# Editing a minibinder against a TonB C-terminal domain protein

The target is a TonB C-terminal domain-containing protein from Flavobacteriaceae, and the sequence used here may be just one domain of it.

Target sequence: MKIPLSILFLLFITTSCQFFETEKISTETFYEEELKTINWNDVDQYPVFASCEQFSDKNEQRDCFSRELISSLSQAAWDSAIGLHQELHDTIWLRIDVSETAELKVREIQIDSALMRTYPLMKQALLDRIDSVKLIAPAYKRGIPVRTEFSLPIVVETESL

The binder is an 84-residue miniprotein.

Starting sequence: MSLEEFKEEIRKLAIKLAEKARENGGKLSKEDAEYFQKKFRELAKKFKKKNKSNKKYPLYYFYVFFKVSKDGKVILHIIYVAPQ

Backbone model:
């Protein structure tokens, strides 16, 4: 069977990645007093992405939900910055809502006008990513599906080296 | 290790990556890519360990992305979430 040269070339290109995704730095929440200041809803089960279905422990569910959501948003921010070389340091605040029917919504996005001018597609890329991710379950409290809300400050720093 | 110290260590490592990419026409070999990815992971583990023992406000998630342009520049993207 003869494999087209263009397909073999594409396979080599995909294995010769020109950018890295380094390991996520997940800081464990080791300071219980500081954990109490984090404004997570008090729920028995957190919202579930399909990739997190194996977890039944509350803390593992929260960590998996947070990891998957932030990974998706980080990838969208990166994809929207491809081809742009301007240096920037800024913070995007997302207030995110998960309904009782497992629908993700952005209730508020605060993004500075300088960032909007530098990366004009980034806001829409983040909003589109939220609309495209799918949950298989909402949060639960006492066996009842409940709404949850939380805020994510996403810091974007770019530097030309 | 403070967040600012960690960012500086990231920057130092990214400069070495940029030098290597410039030597190779704006690309990294698979071996070099794996080497730098390992080094960034080691640095991330060190930062996590130090902040755990220092009782500072934790970073929940931290992503570092690199892009090598055709002219050999390395664009460093740092995306992270921290409690406020």
């Amino acid at each position: 069977m003869k494999i087209p040269l263009s397909i073999l070339f594409l396979l080599f290109i995909t294995t010769s990645c020109q950018f890295f995704e380094t390991e996520k730095i997940s800081t464990e929440t080791f300071y219980e007093e500081e954990l109490k200041t984090i404004n997570w809803n008090d729920v028995d089960q957190y919202p579930v992405f399909a990739s997190c279905e194996q977890f039944s422990d509350k803390n593992e569910q929260r960590d998996c939900f947070s990891r998957e959501l932030i990974s998706s948003l980080s990838q969208a921010a990166w994809d929207s910055a491809i081809g742009l070389h301007q240096e920037l340091h800024d913070t995007i605040w997302l207030r995110i809502d998960v309904s009782e029917t497992a629908e993700l919504k952005v209730r508020e996005i605060q993004i500075d006008s300088a960032l909007m001018r530098t990366y004009p597609l980034m806001k829409q890329a983040l909003l589109d990513r939220i609309d495209s991710v799918k949950l298989i379950a909402p949060a639960y409290k006492r066996g009842i599906p409940v709404r949850t809300e939380f805020s994510l400050p996403i810091v974007v720093e770019t530097e030309s080296l | 290790m403070s967040l600012e110290e960690f960012k500086e260590e990231i920057r130092k490592l990214a400069i070495k990556l940029a030098e290597k990419a410039r030597e190779n026409g704006g690309k990294l070999s698979k071996e070099d890519a794996e080497y730098f990815q390992k080094k960034f992971r080691e640095l991330a583990k060190k930062f996590k360990k130090k902040n755990k023992s220092n009782k500072k406000y934790p970073l929940y998630y931290f992503y570092v992305f690199f892009k090598v342009s055709k002219d050999g520049k390395v664009i460093l993207h740092i995306i992270y979430v921290a409690p406020q």

The site on the target combines a helical stretch, including Ile70, Ser74 and Trp78, with a strand running from Leu152 to Leu161. All structures and outcomes here are computed, and none has been checked by experiment.

Each trial edits the parent sequence, meaning the best binder so far. The first parent is the starting design, which has no reliable modelled position on the target.

## Trial 1: valine in place of Ala21

Does valine in place of Ala21, in the binder's first helix, leave binding intact?

Prediction: Yes, and it improves it. The binder now takes up a defined position, although Val21 makes no lasting contact with the target. The benefit is probably indirect, perhaps from a larger hydrophobic side chain steadying the binder's own fold. Val21 joins the parent sequence.

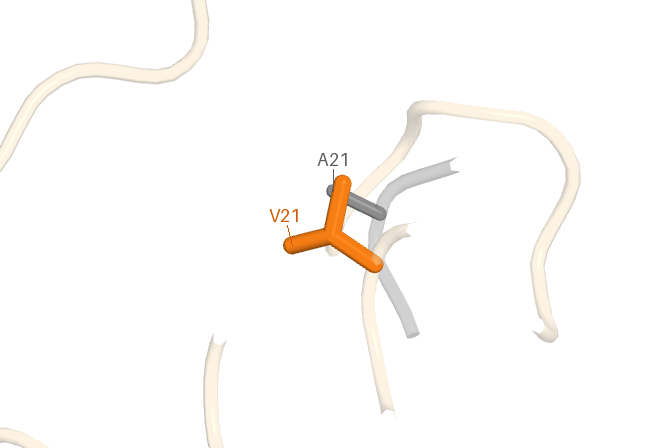
Valine in place of Ala21, with the old side chain gray and the new one orange; target residues, blue in these close-ups, are too distant to appear here. Here and below, any dashes link polar atoms that lie close in one sampled model; the text counts only contacts that most of the models share.

## Trial 2: glycine, glutamate, phenylalanine and histidine in place of Ser69, Leu76, Tyr80 and Gln84

What do these four edits together do to the binder's affinity?

Prediction: They lower it sharply, leaving no dependable pose. In the parent, Leu76 and Tyr80 of the binder's second strand make backbone hydrogen bonds with the target's Glu159 and Val155. Ser69, in the first strand, grazes the target's His85, and Gln84, at the tail, rests on its Pro153. Glycine could loosen a strand and glutamate could repel Glu159, but no single edit can be blamed. None is kept.

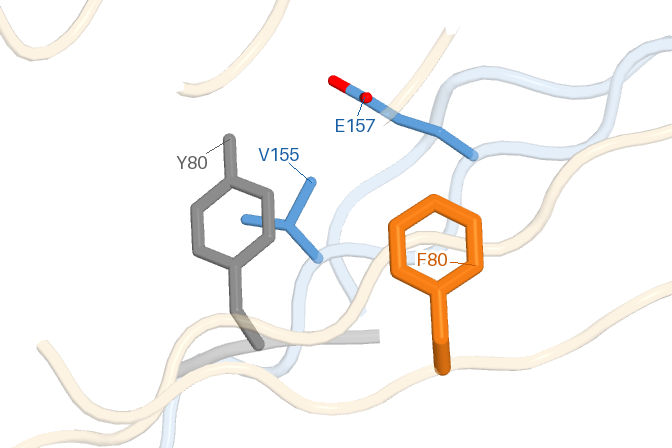
Phenylalanine in place of Tyr80, laid onto the earlier pose beside the target's Val155 and Glu157.

## Trial 3: isoleucine in place of Val81

Is isoleucine in place of Val81 affinity-enhancing, affinity-reducing or affinity-neutral?

Prediction: Affinity-neutral. The pose moves, but both side chains reach from the second strand to the target's Ile70, Leu152 and Pro153. This hydrophobic patch seems to accept an extra carbon without rewarding it. Val81 stays.

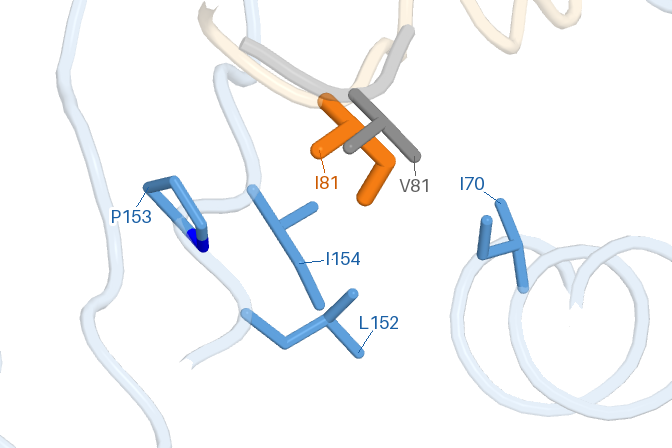
Isoleucine in place of Val81, shown in the new pose with the target's Ile70, Leu152, Pro153 and Ile154.

## Trial 4: glutamine in place of Leu76

Is glutamine in place of Leu76 a gain-of-affinity edit?

Prediction: No, it greatly reduces affinity, and the binder no longer docks convincingly. Leu76 bonds to the target's Glu159 through its backbone, which glutamine could also do, so that contact does not explain the loss. Leucine's hydrophobic side chain may help hold the binder's strand in shape. It stays.

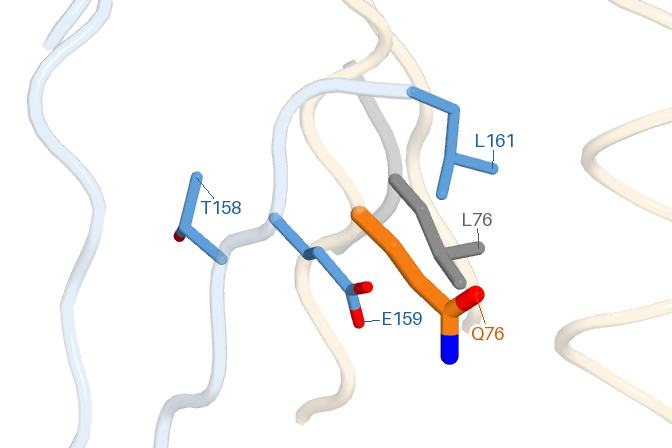
Glutamine in place of Leu76, laid onto the earlier pose near the target's Thr158, Glu159 and Leu161.

## Trial 5: methionine in place of His77

Is methionine in place of His77 a favourable change for binding?

Prediction: Yes, favourable. His77, in the second strand, lies against the target's Trp78 and Thr158 and hydrogen-bonds to the latter. Methionine gives up that bond but keeps both neighbours and also reaches the target's Ala81, Tyr119 and Val156. A flexible, nonpolar chain appears to suit this largely hydrophobic pocket. As the pose adjusts, the binder's Phe65 also meets the target's Ser74. Met77 is carried forward.

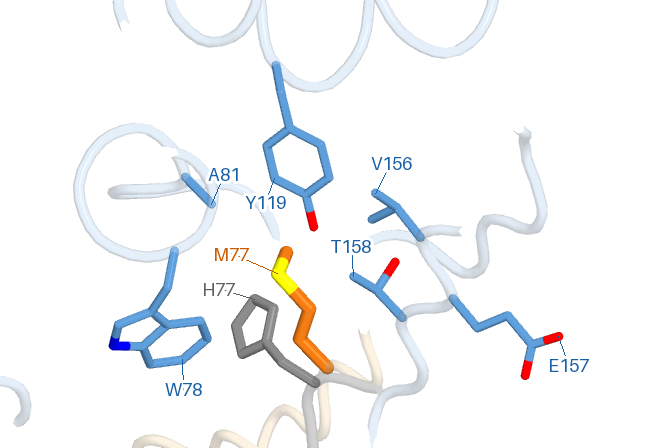
Methionine in place of His77, shown in the new pose among the target's Trp78, Ala81, Tyr119, Val156 and Thr158.

## Trial 6: arginine in place of Met77

Does arginine in place of Met77 reduce how well the binder holds the target?

Prediction: Yes, the hold is much reduced. Arginine trades all of methionine's pocket contacts for a salt bridge with the target's Glu157. The binder shifts, losing contacts elsewhere, including the backbone bond from its Ala82 to the target's Pro153. An ion pair looks like poor compensation for a vacated pocket, and Met77 remains.

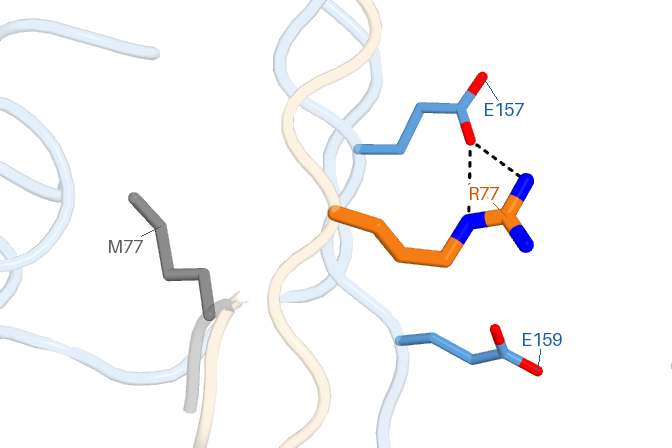
Arginine in place of Met77, shown in the new pose with the target's Glu157 and Glu159.

## Trial 7: phenylalanine in place of Leu59

Does phenylalanine in place of Leu59, in a binder loop, leave binding intact?

Prediction: Yes, essentially untouched. Leu59 makes a backbone hydrogen bond with the target's Phe19, whereas phenylalanine finds no consistent partner in the shifted pose. That bond, away from the main site, seems to matter little. The parent keeps Leu59.

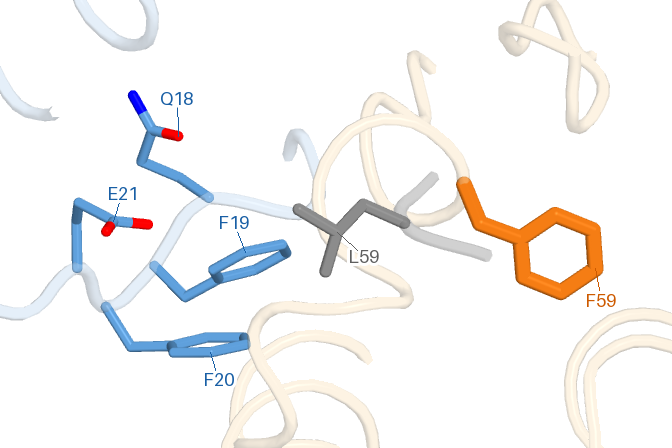
Phenylalanine in place of Leu59, near the target's Gln18, Phe19, Phe20 and Glu21.

## Trial 8: arginine in place of Lys67

What does arginine in place of Lys67 do to affinity?

Prediction: It raises it. Both residues extend from the first strand to lie against the target's Trp78 and hydrogen-bond to the backbone of its Ala81. Arginine's flat guanidinium group may suit the indole ring better, though the unchanged partners leave the cause uncertain. The pose also moves: the binder's Ala18 takes over from Leu76 against the target's Leu161, and its Arg11 stops packing against the target's Glu159. Arg67 enters the parent sequence.

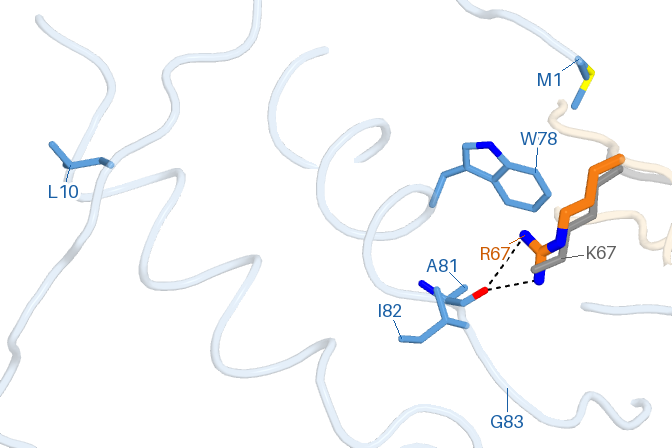
Arginine in place of Lys67, with target residues including Trp78, Ala81, Ile82 and Gly83.

## Trial 9: isoleucine in place of Val81, with Met77 and Arg67 present

In this parent, is isoleucine in place of Val81 affinity-enhancing, affinity-reducing or affinity-neutral?

Prediction: Affinity-neutral. Valine here touches the target's Ile70 and Leu152, and isoleucine extends that to Pro153 and Ile154. The wider reach brings no clear benefit, suggesting that valine already covers what matters. Val81 is retained.

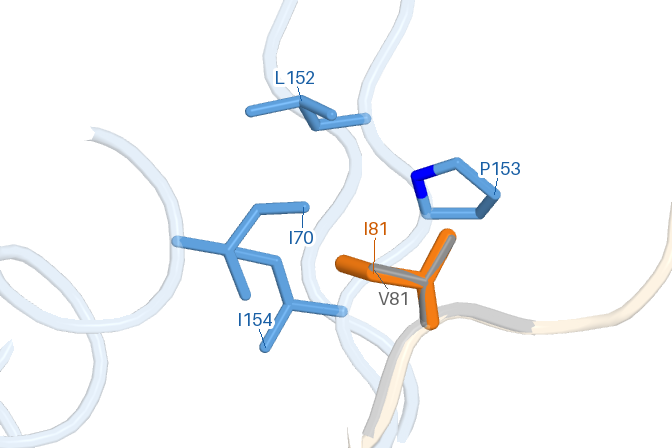
Isoleucine in place of Val81, beside the target's Ile70, Leu152, Pro153 and Ile154.

## Trial 10: tyrosine in place of Arg11

Is tyrosine in place of Arg11 a gain-of-affinity edit?

Prediction: No, affinity falls steeply. Arg11, in the first helix, forms a salt bridge with the target's Glu159, while tyrosine can only lean against it. The binder shifts, and its Lys7 stops packing against the target's Glu157. Positive charge probably suits this acidic stretch, so Arg11 stays.

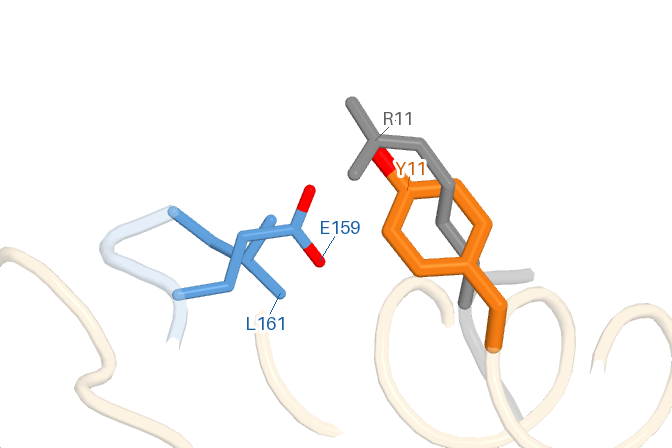
Tyrosine in place of Arg11, with the target's Glu159 and Leu161.

## Trial 11: lysine in place of Leu76

Is lysine in place of Leu76 favourable for binding?

Prediction: No, strongly unfavourable. The parent's backbone bond to the target's Glu159 gives way to a model with no trustworthy pose, even though lysine complements that glutamate's charge. Together with the glutamine result, this suggests that the position needs hydrophobic character. Leu76 is kept.

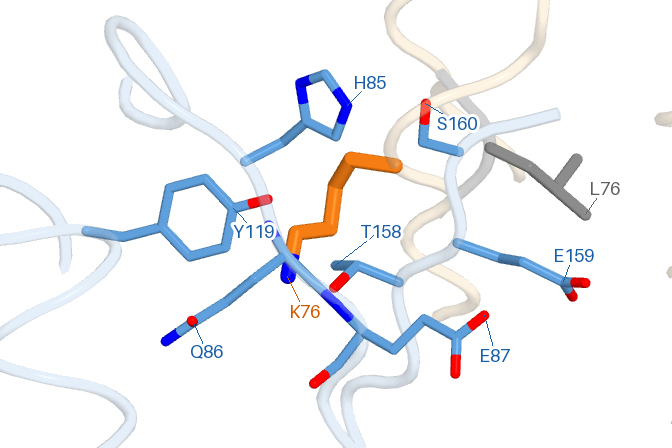
Lysine in place of Leu76, laid onto the earlier pose near target residues including Thr158, Glu159 and Ser160.

## Trial 12: histidine, leucine, lysine and methionine in place of Lys7, Phe65, Leu76 and Ile78

Do these four edits together reduce the binder's hold?

Prediction: Yes, by a wide margin. His7 loses lysine's salt bridge with the target's Glu157. Leu65 keeps the target's Trp78 but not its Ser74 or Gln75, while Met78 preserves isoleucine's backbone bond to Glu157. In this shifted pose, Lys76 keeps the backbone bond to the target's Glu159, adds a salt bridge with it and touches Leu161. Those gains do not rescue the set, whose individual effects cannot be separated. The parent is unchanged.

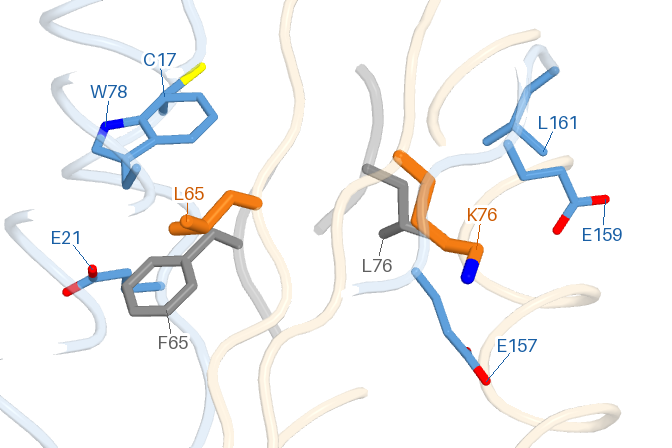
Leucine in place of Phe65 and lysine in place of Leu76, shown in the new pose with target residues including Trp78, Glu157, Glu159 and Leu161.

## Trial 13: lysine in place of Phe65

Does lysine in place of Phe65, in the first strand, leave binding intact?

Prediction: No, it impairs binding. Phenylalanine covers the target's Ser74, Gln75 and Trp78, while lysine touches only Trp78. The binder's Tyr63 moves from the target's Ile70 and Ser71 to Gln75, and its Arg67 loses the hydrogen bond to the target's Ala81. A second positive charge so near Arg67 may be unsettling. Phe65 stays in the parent.

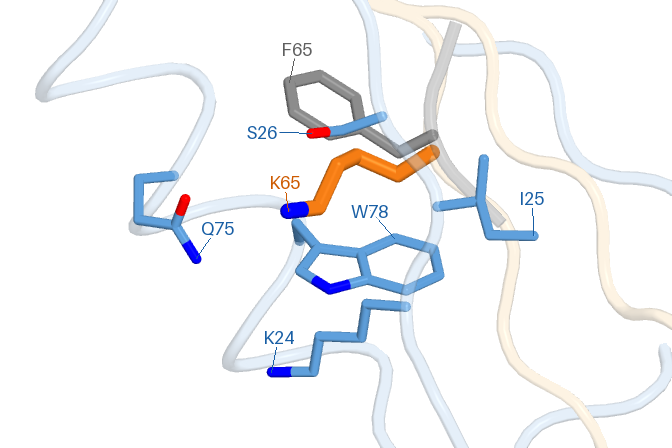
Lysine in place of Phe65, shown in the new pose with target residues including Gln75 and Trp78.

## Trial 14: glutamate in place of Tyr80

What does glutamate in place of Tyr80 do to affinity?

Prediction: Nothing meaningful; affinity holds steady. Glutamate keeps the backbone bond to the target's Val155 but loses tyrosine's packing there and its hydrogen bond to Glu157. The binder's tail rearranges, with Ala82 leaving the target's Pro153 and Pro83 settling on its Ile70 and Leu152. Either these changes offset each other or the backbone does most of the work at this position. Tyr80 is kept.

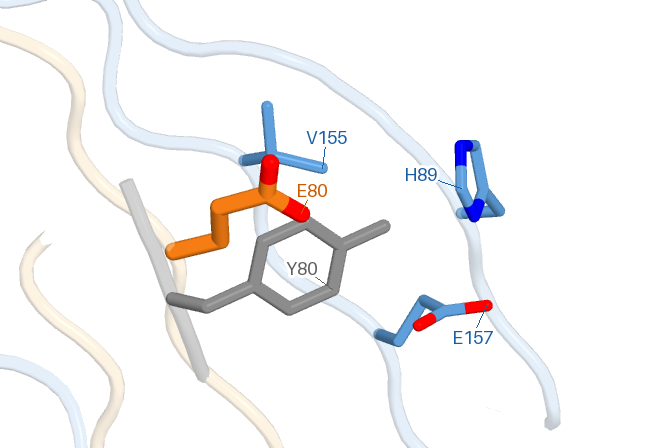
Glutamate in place of Tyr80, with the target's His89, Val155 and Glu157.

## Trial 15: glutamine in place of Ile78

Is glutamine in place of Ile78 affinity-enhancing, affinity-reducing or affinity-neutral?

Prediction: Strongly affinity-reducing, with no credible pose left. Like Leu76, the binder's Ile78 meets the target through its backbone, here at Glu157, so its contacts do not reveal why the side chain matters. Branched, hydrophobic isoleucine favours strands and may support the binder's fold. It stays.

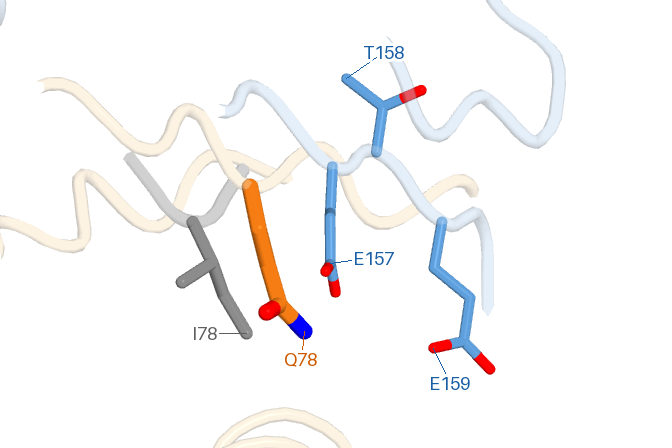
Glutamine in place of Ile78, laid onto the earlier pose beside the target's Glu157, Thr158 and Glu159.

## Trial 16: histidine, aspartate, asparagine and valine in place of Ala14, Pro58, Phe65 and Ile79

Do these four edits together bring a gain in affinity?

Prediction: Yes, affinity improves. Ala14, in the first helix, only brushes the target's Leu161, whereas histidine lies along Glu159, Ser160 and Leu161. In the loop, Asp58 just reaches the target's Arg62, where proline had no regular partner. Val79 keeps isoleucine's contact with the target's Ser74. Asn65 retains only the target's Trp78, while the binder's Tyr63 leaves Ile70 and Ser71 for the target's Gln75 and Trp78.

Lys65 lost the same contacts as Asn65 and fared worse, so those losses alone do not seem to decide the outcome. No one edit can take the credit, and all four are carried forward.

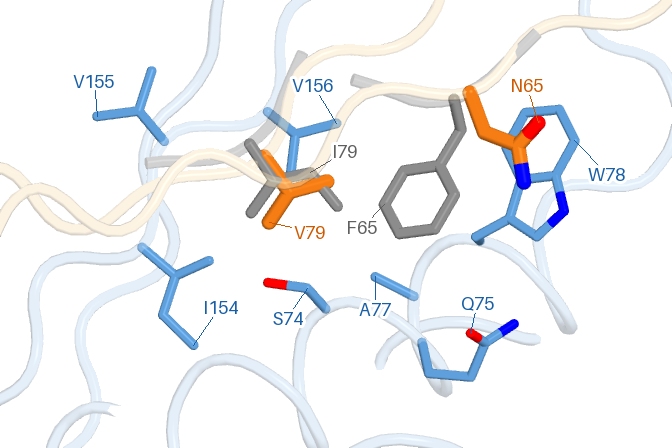
Valine in place of Ile79 and asparagine in place of Phe65, with target residues including Ser74, Gln75 and Trp78.

## Trial 17: methionine in place of Tyr63

Is methionine in place of Tyr63 a favourable change for binding?

Prediction: No, unfavourable. Tyr63, in the first strand, spans the target's Ser74, Gln75 and Trp78 and hydrogen-bonds to Gln75. In the shifted pose, methionine lies against Ile70, Ser71 and Ser74 instead. Tyrosine's ring and hydroxyl appear better matched to this partly polar helix face, and Tyr63 remains.

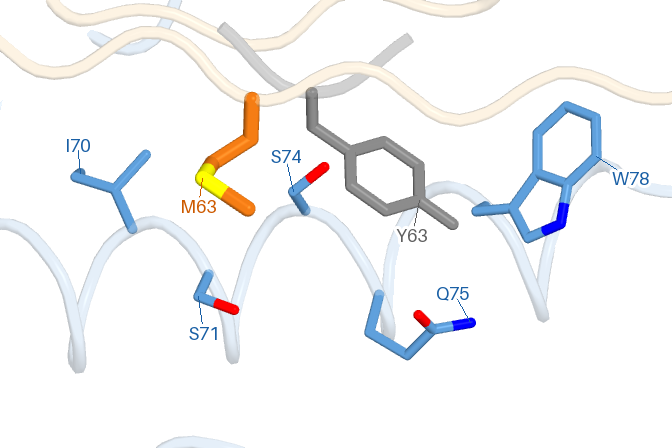
Methionine in place of Tyr63, beside the target's Ile70, Ser71, Ser74, Gln75 and Trp78.

## The best design and what the target wants

The best design comes from trial 16 and differs from the start by His14, Val21, Asp58, Asn65, Arg67, Met77 and Val79. Its predicted binding is far better than the starting design's, with a confidently modelled interface.

Final sequence: MSLEEFKEEIRKLHIKLAEKVRENGGKLSKEDAEYFQKKFRELAKKFKKKNKSNKKYDLYYFYVNFRVSKDGKVILMIVYVAPQ

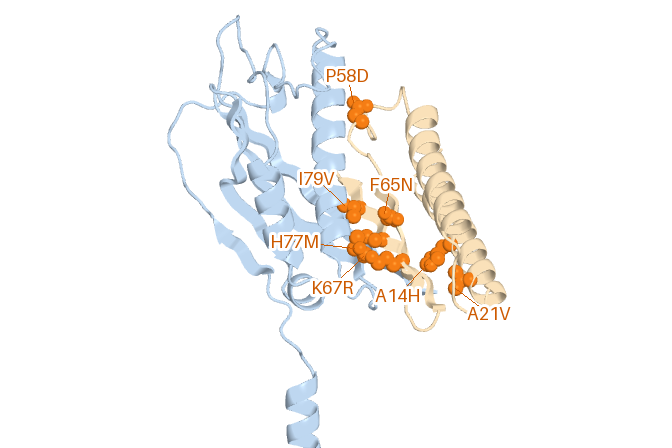
The final complex, with the target pale blue, the binder pale orange and the side chains that differ from the start as orange spheres.

The predictions favor a binder that pairs a strand with the target's own, running backbone hydrogen bonds from binder positions 74, 76, 78, 80 and 82 to the target's Leu161, Glu159, Glu157, Val155 and Pro153. Leu76 and Ile78 are best kept, since every polar replacement tried is heavily penalised, while position 80 tolerates glutamate. Position 77 wants a flexible hydrophobic side chain such as methionine for the pocket beside the target's Trp78, and valine is enough at 81.

Against the target's helix, the predictions favor tyrosine at binder position 63 and arginine at 67, with Tyr61 also in contact. The binder's first helix does well with valine at 21 and with positive charge facing the target's Glu157 and Glu159. Arg11 outperforms tyrosine, although Lys7 supplies the salt bridge in the final model. His14, Asp58, Asn65 and Val79 are supported only as a group.

The changes to avoid, on these predictions, are lysine at 65, methionine at 63 and, above all, trading the hydrophobic side chains at 76, 77 and 78 for polar or charged ones, even when a salt bridge is on offer.